How do you grip a surface where greasy helical side chains lie beside acidic ones, and where a loop offers backbone groups that need polar partners? That was the problem posed by this site on FliS, a flagellar secretion chaperone from Bacillota.

Here is the target: MAPNNAYAQYRENSVYTAAPEDLMLMLYNGLVKFLMQAQMSICDKRIEKAGECIIKAQDIISEFRYTLDRKYEISCQLDLLYDYMHRRLVEANIKKDEEIVKEILGHAKELRDTWENASKLAKQQQKKSADTQMAK

And here is the starting minibinder, 70 residues long: MTFDEMVEEVEEVIEEVENSGLKSGFADALSKLVEKMKKSDDEKEIERLLPRLLPLFQIVQIELQQQKKQ

Backbone model:
């Protein structure tokens, strides 16, 4: 009997039905969440939990890599970043090194912040257009 | 990959968004970020902004791919 992992079921359903921006938000938030949990678990010496969280973070990084359109060199450069993050997380899991997890968490937060800033700008432009029409 | 080559790829994707009729706030943000980088005289600022450009490019590409597959 295959285990009915709630995370795996949640991820599968969301990937198939989510709009692109919702998918990316879900993946960024999940990546940050699992890396934070991994860091905390290492600090609390819950080694088995830390390994599970690192693997789940790596699964999300793999999803990012899978969606890249490699006809563009920009996508190849982005893949190098994702590959680096994956390889550092392998080392973090072997050594149970929370400082490596902290480094990768920093990268993950920067990616999420970039998406959130872009989303805010898009919403602000839509609101400015609506506000201008209402004022006149 | 040079900065100029990167700008060319971004501009190609933005043109593809315009030609497709796709309304994309992420493409607008990508365009504004690239214009900020093109106007910068500070290589450290460009390097600091580069990590922000890459995920925006990916998001816009995903939007285009989903529109073409519909």
């Amino acid at each position: 009997m295959a285990p009915n992992n709630a995370y795996a079921q949640y991820r599968e359903n969301s990937v198939y039905t989510a709009a692109p921006e919702d998918l990316m938000l879900m993946l960024y938030n999940g990546l940050v969440k699992f890396l934070m949990q991994a860091q905390m678990s290492i600090c609390d010496k819950r080694i088995e939990k830390a390994g599970e969280c690192i693997i789940k973070a790596q699964d999300i990084i793999s999803e990012f890599r899978y969606t890249l359109d490699r006809k563009y060199e920009i996508s190849c450069q982005l893949d190098l970043l994702y590959d680096y993050m994956h390889r550092r997380l392998v080392e973090a899991n072997i050594k149970k090194d929370e400082e490596i997890v902290k480094e990768i968490l920093g990268h993950a937060k920067e990616l999420r912040d970039t998406w959130e800033n872009a989303s805010k700008l898009a919403k602000q432009q839509q609101k400015k257009s609506a506000d201008t029409q209402m004022a006149k | 990959m040079t900065f100029d080559e990167m700008v060319e790829e971004v501009e190609e994707v933005i043109e593809e968004v315009e030609n497709s009729g796709l309304k994309s706030g992420f493409a607008d943000a990508l365009s504004k970020l690239v214009e900020k980088m093109k106007k910068s005289d500070d290589e450290k600022e460009i390097e600091r902004l580069l990590p922000r450009l890459l995920p925006l490019f990916q998001i816009v590409q995903i939007e285009l791919q989903q529109q073409k597959k519909q």

Every structure and outcome here came from computation, with nothing measured at the bench. Each variant was built on the best design so far, the baseline, and changes were always to the binder.

We begin with E9->I + Q61->K. In binder helix 1, E9 lay against target Y72, E73 and I74 and hydrogen-bonded to the backbone of the latter two; in helix 3, Q61 touched target Y72. Computed against the baseline, the pair was strongly negative for binding. No reliable pose emerged, but isoleucine's side chain cannot make those hydrogen bonds, which may have mattered.

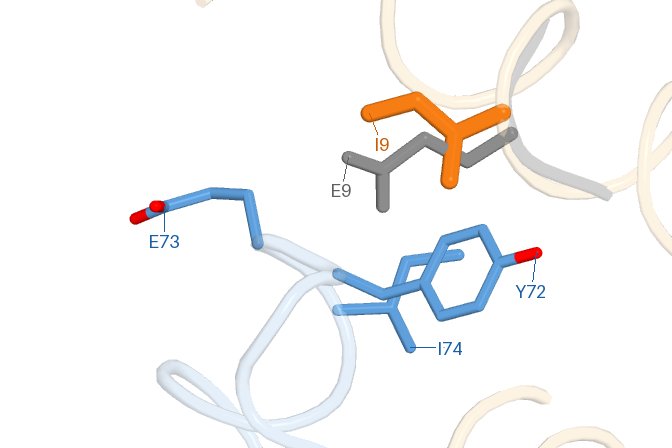
E9->I laid onto the earlier pose, with the old side chain gray, the new one orange, and target Y72, E73 and I74 blue. Each close-up shows one of several predicted models, with close polar atoms joined by dashes; the discussion ignores those that don't recur across predictions.

E9->A + R52->L + F57->L altered the same glutamate and two helix 3 residues: R52, against target T114, and F57, against target Y72 and I74. This rendered the binder less potent in the prediction. Its placement was uncertain, though trimming both E9 and F57 plausibly loosened their shared patch.

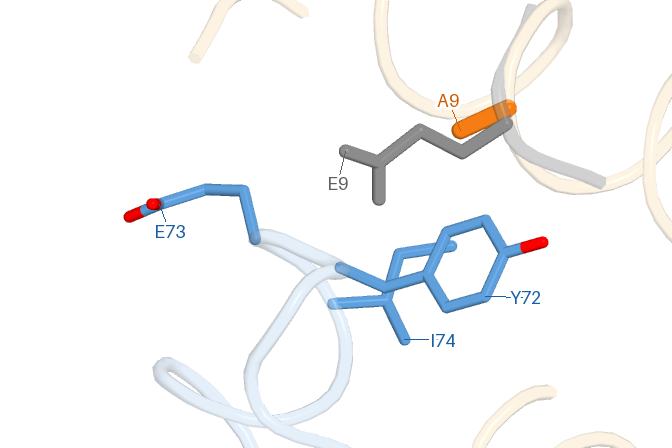
E9->A laid onto the earlier pose, beside target Y72, E73 and I74.

In E12->L + P55->Q + Q65->R, the helix 3 proline had rested on target T114, while E12 grazed target Y72 and Q65 grazed target T67 and D69. Our calculations indicated that the set was neutral toward complex formation. Q55 hydrogen-bonded to target Y28 and the L111 backbone, and R65 to the target T67 backbone. Perhaps those bonds only repaid the cost of shedding water.

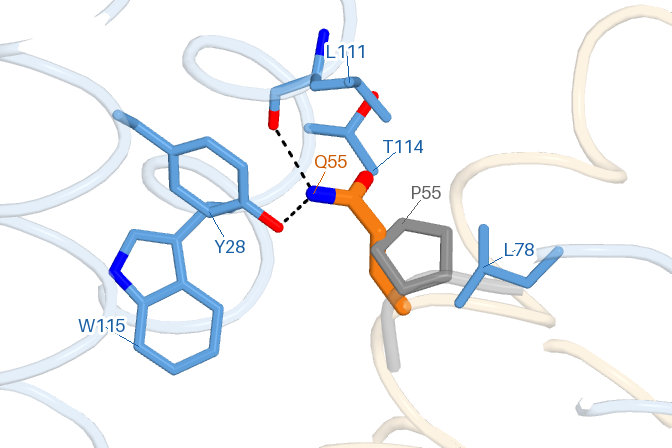
P55->Q among target Y28, L111, T114 and W115.

Next came F26->M + R52->L + E63->Q. F26, in helix 2, had touched target E21 and W115, R52 met target T114, and E63 lay on target P20 near the like-charged E21. When these were introduced, the modelled complex was about as tight as before. M26 additionally reached target S119 and A122, and the charge clash disappeared, but lost packing elsewhere on helix 3 may have offset this.

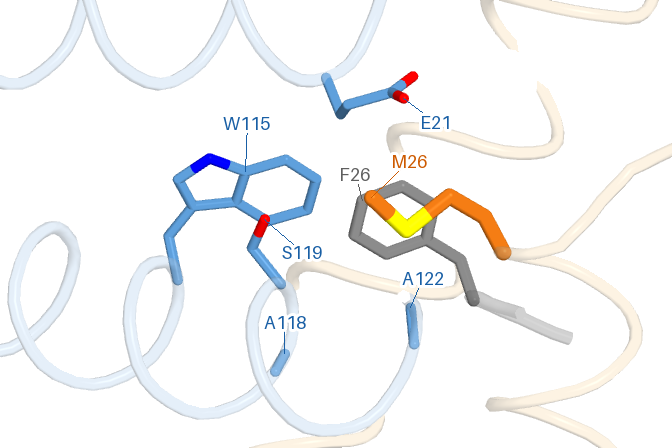
F26->M near target E21, W115, S119 and A122.

L54->I + Q66->V changed helix 3 residues that touched target L78 and P20, respectively. Relative to the baseline, it was predicted to bind about the same. I54 kept its partner, while V66 had no lasting contact, suggesting that the glutamine had contributed little.

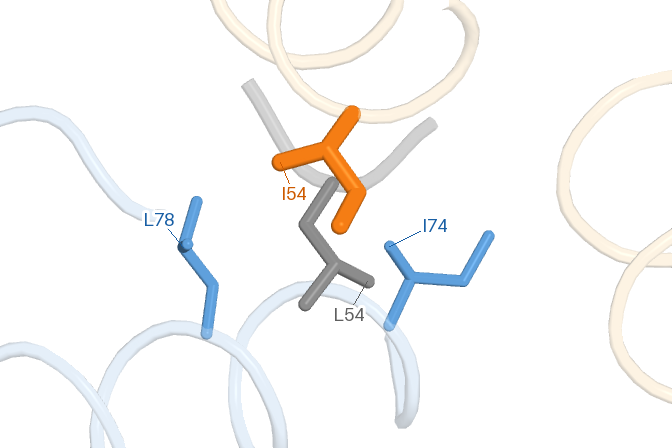
L54->I beside target I74 and L78.

The E9->Y + E63->F variant put rings in place of the glutamates at target Y72 to I74 and at target P20. It was by far the weaker binder in the calculation. With no dependable pose, I can only suggest lost backbone bonds or excess bulk.

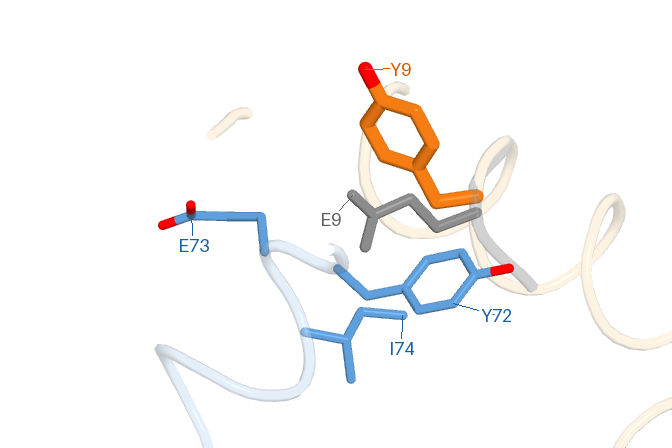
E9->Y laid onto the earlier pose, with target Y72, E73 and I74.

K32->E + Q66->R reversed a helix 2 charge beside target Q125 and lengthened the residue on target P20. Computed against the baseline, the outcome was essentially flat for binding. R66 gained a hydrogen bond to the target A18 backbone while E32 nearly let go of target Q125, so small effects may have cancelled.

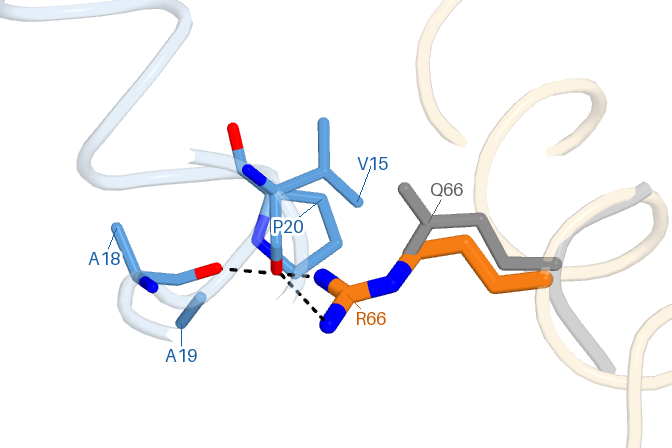
Q66->R near target A18, A19 and P20.

R52->L + F57->Q replaced the arginine on target T114 and the ring on target Y72 and I74. It rendered the binder less potent, as modelled, and left its position unresolved. Since L52 had appeared in a neutral variant, suspicion fell on putting a polar group at position 57.

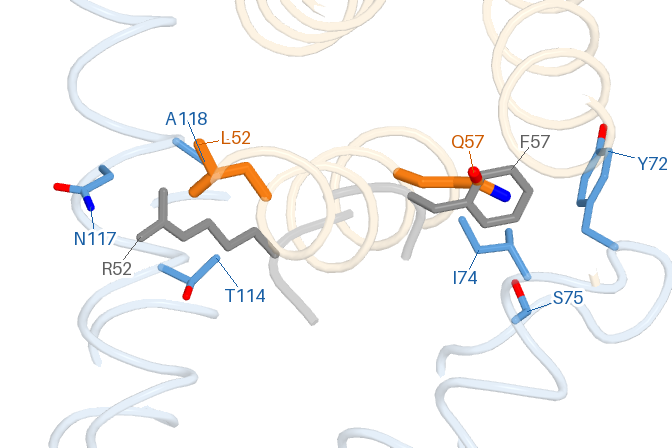
F57->Q and R52->L with target Y72, I74, T114 and A118.

E16->F + R52->M + F57->S changed those same contacts, plus a helix 1 glutamate that brushed target Y72. Our calculations indicated that this disfavored complex formation. There was no trustworthy structure, but a small, polar serine would be expected to cover target I74 poorly.

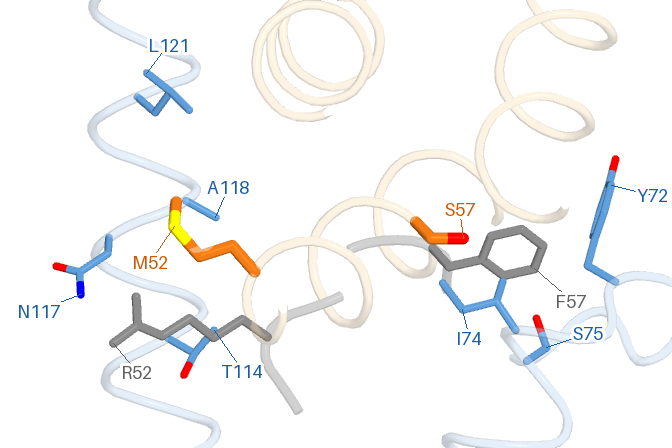
R52->M and F57->S with target Y72, I74, T114 and A118.

Now consider V13->H + A29->V + F57->I. V13 had touched target Y72, A29 in helix 2 had no regular partner, and F57 spanned target Y72 and I74. With these introduced, predicted binding was little different. H13 stayed on target Y72, V29 reached target L121 and A122, and I57 kept target I74. Isoleucine may have sufficed at 57, or the valine compensated.

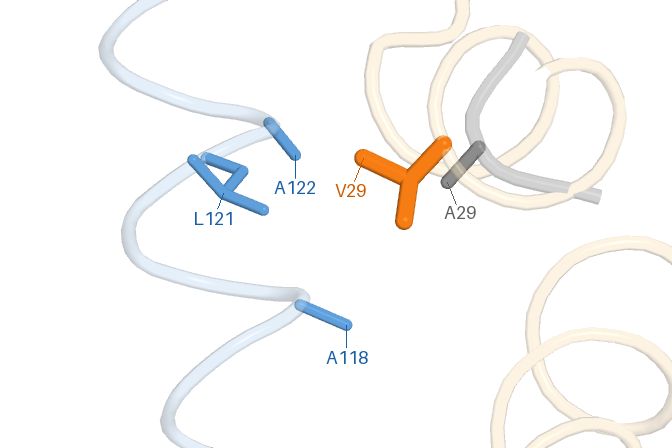
A29->V facing target A118, L121 and A122.

In E15->K + I62->M + Q66->E, E15 had been clear of the target, I62 in helix 3 touched target P20 and T67, and Q66 touched P20 too. Relative to the baseline, the variant was expected to bind about equally. M62 exchanged target P20 for M24, apparently an even trade, and E66 merely skimmed target R11.

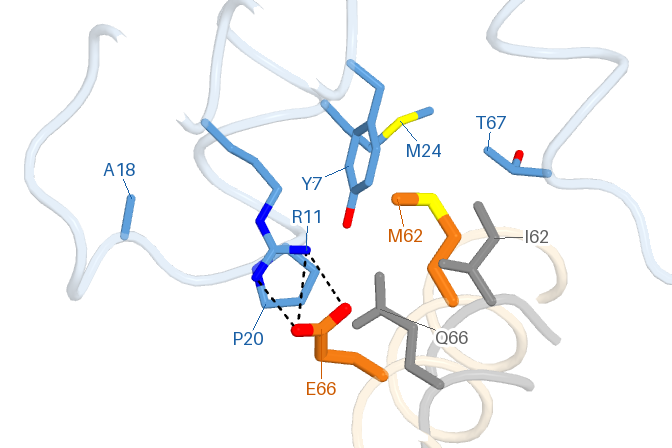
I62->M and Q66->E near target R11, P20, M24 and T67.

The E9->Q + Q65->A + Q66->N variant altered the backbone-bonding glutamate, a glancing contact with target T67 and D69, and a contact with target P20. It was the weaker binder by prediction. No pose was convincing, but glutamine is close to glutamate in shape, hinting that charge mattered at position 9.

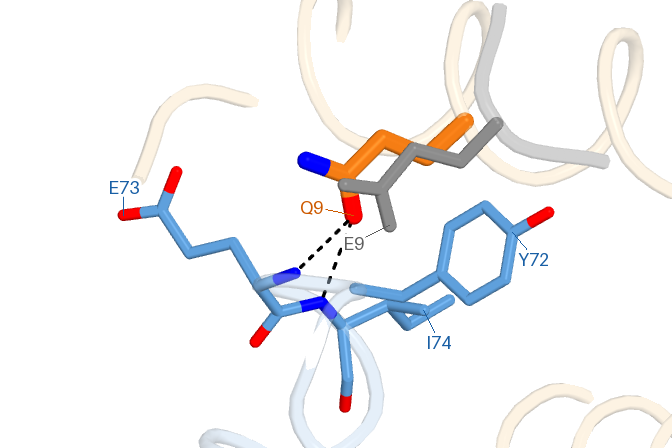
E9->Q beside target Y72, E73 and I74.

E12->L + F57->W + Q58->R changed two neighbors of target Y72 along with Q58, which hydrogen-bonded to target T67, Y82 and the F64 backbone while touching L68 and L78. Computed against the baseline, this was strongly negative for binding. The geometry was undetermined; larger side chains may have crowded the site and broken the glutamine's network.

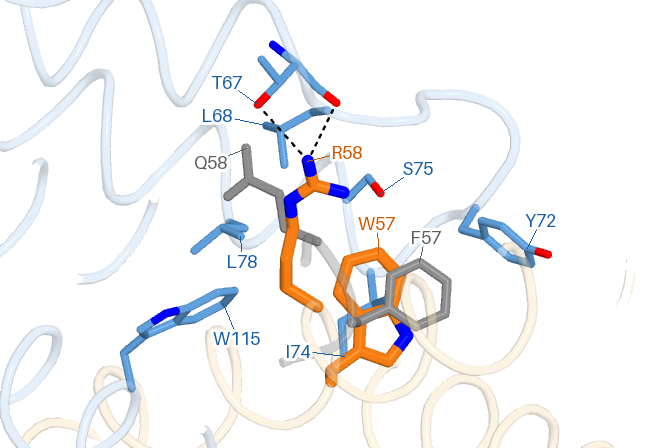
Q58->R and F57->W among target T67, L68, Y72, I74 and L78.

E9->H + E63->D returned to the glutamates at the target E73 and I74 backbone and at target P20. It rendered the binder less potent in the model. No clear pose resulted, but histidine probably matched that backbone poorly, and aspartate retained the negative charge at 63.

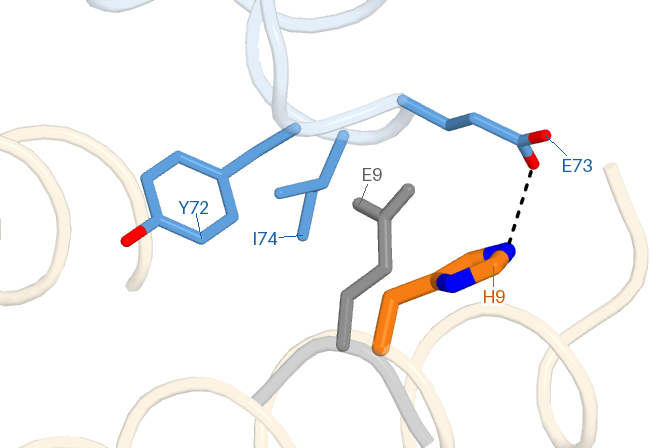
E9->H with target Y72, E73 and I74.

V13->L + I62->F enlarged two hydrophobic residues, one on target Y72, the other on target P20 and T67. Our calculations indicated that the pair favored complex formation, and it became the baseline. Both kept their partners, F62 added target L23 and M24, and binder Q61 left target Y72 to hydrogen-bond with target S75 and the D69 backbone. The ring likely filled a hydrophobic patch more fully, although neither change was tested alone.

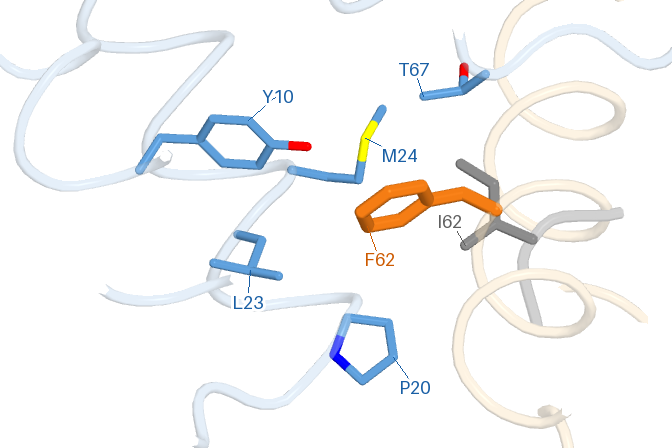
I62->F among target P20, L23, M24 and T67.

On that background came V10->F + F26->Y. V10 had grazed target I74, and F26 now lay against target E21, A118 and S119. When these were introduced, the computed complex was scarcely different in strength. F10 settled on target I74 and Y26 hydrogen-bonded to target S119, but binder L53 and Q58 lost some packing, possibly balancing the gains.

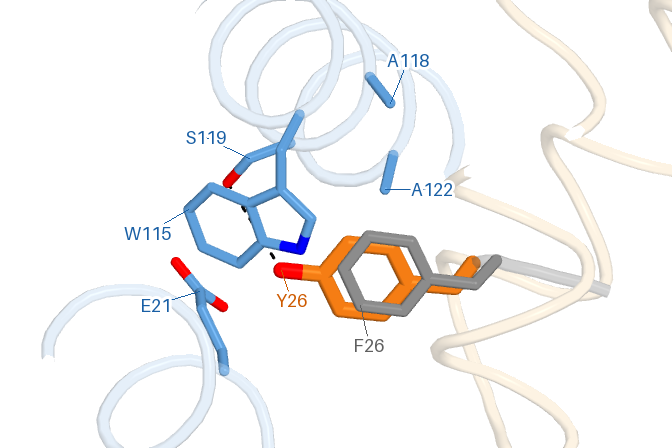
F26->Y near target E21, W115, S119 and A122.

P55->L + L56->Y + Q66->R lay wholly in helix 3, where P55 touched target L111 and T114, L56 target A118, and Q66 target P20. Relative to the baseline, it was predicted to bind far better, and all three changes were carried forward. L55 lay on target T114 and W115; Y56 covered target A118 and A122 and hydrogen-bonded to the A118 backbone; R66 bonded to the backbone of target Y16 and A18. Replacing proline may also have steadied the helix. R66 had appeared in a neutral variant, which pointed toward 55 and 56 without isolating either.

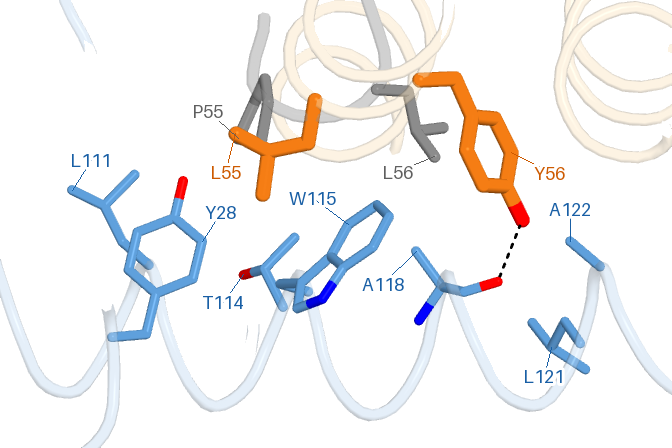
P55->L and L56->Y with target T114, W115, A118 and A122.

The N19->D + G25->A variant was built from this baseline, in which N19 of helix 1 had no stable contact and G25 of helix 2 brushed target Q126. It was much the weaker binder in the prediction and was dropped. D19 hydrogen-bonded to target S129 and A25 met target Q125, but the binder shifted, and its E9 and E12 came off target Y72. The new contacts seemingly cost more than they returned.

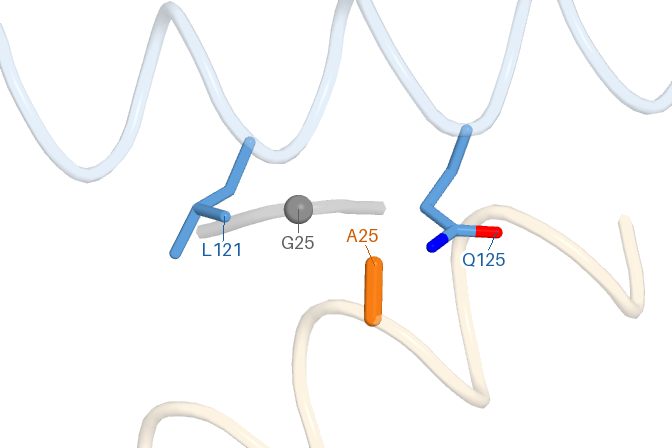
G25->A near target L121 and Q125, with the old binder laid onto the new pose.

The best design therefore carried V13->L + P55->L + L56->Y + I62->F + Q66->R. It had a confidently modelled interface and was predicted to bind far better than the start.

Here is its sequence: MTFDEMVEEVEELIEEVENSGLKSGFADALSKLVEKMKKSDDEKEIERLLPRLLLYFQIVQFELQRQKKQ

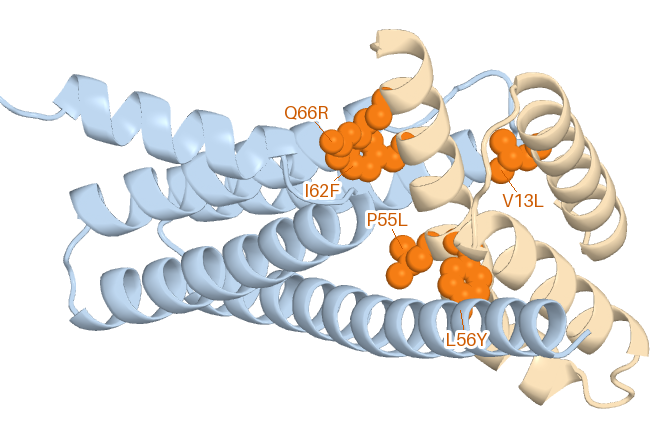
The whole final complex, with the target pale blue, the binder pale orange, and side chains that differ from the start as orange spheres.

So what did this target want? The predictions favored glutamate at binder position 9, facing the target E73 and I74 backbone: every variant replacing it fared worse, though none changed it alone. They favored hydrophobic residues at 13 and 57 around target Y72 and I74, and keeping glutamine at 58 for target T67 and Y82. The gains, always made in groups, came with phenylalanine at 62 against target P20, L23 and M24, leucine at 13 and 55, and tyrosine at 56 and arginine at 66 reaching target backbone. The predictions argued against polar residues at 57, enlarging 57 and 58 together, and adding peripheral contacts that pull helix 1 off target Y72.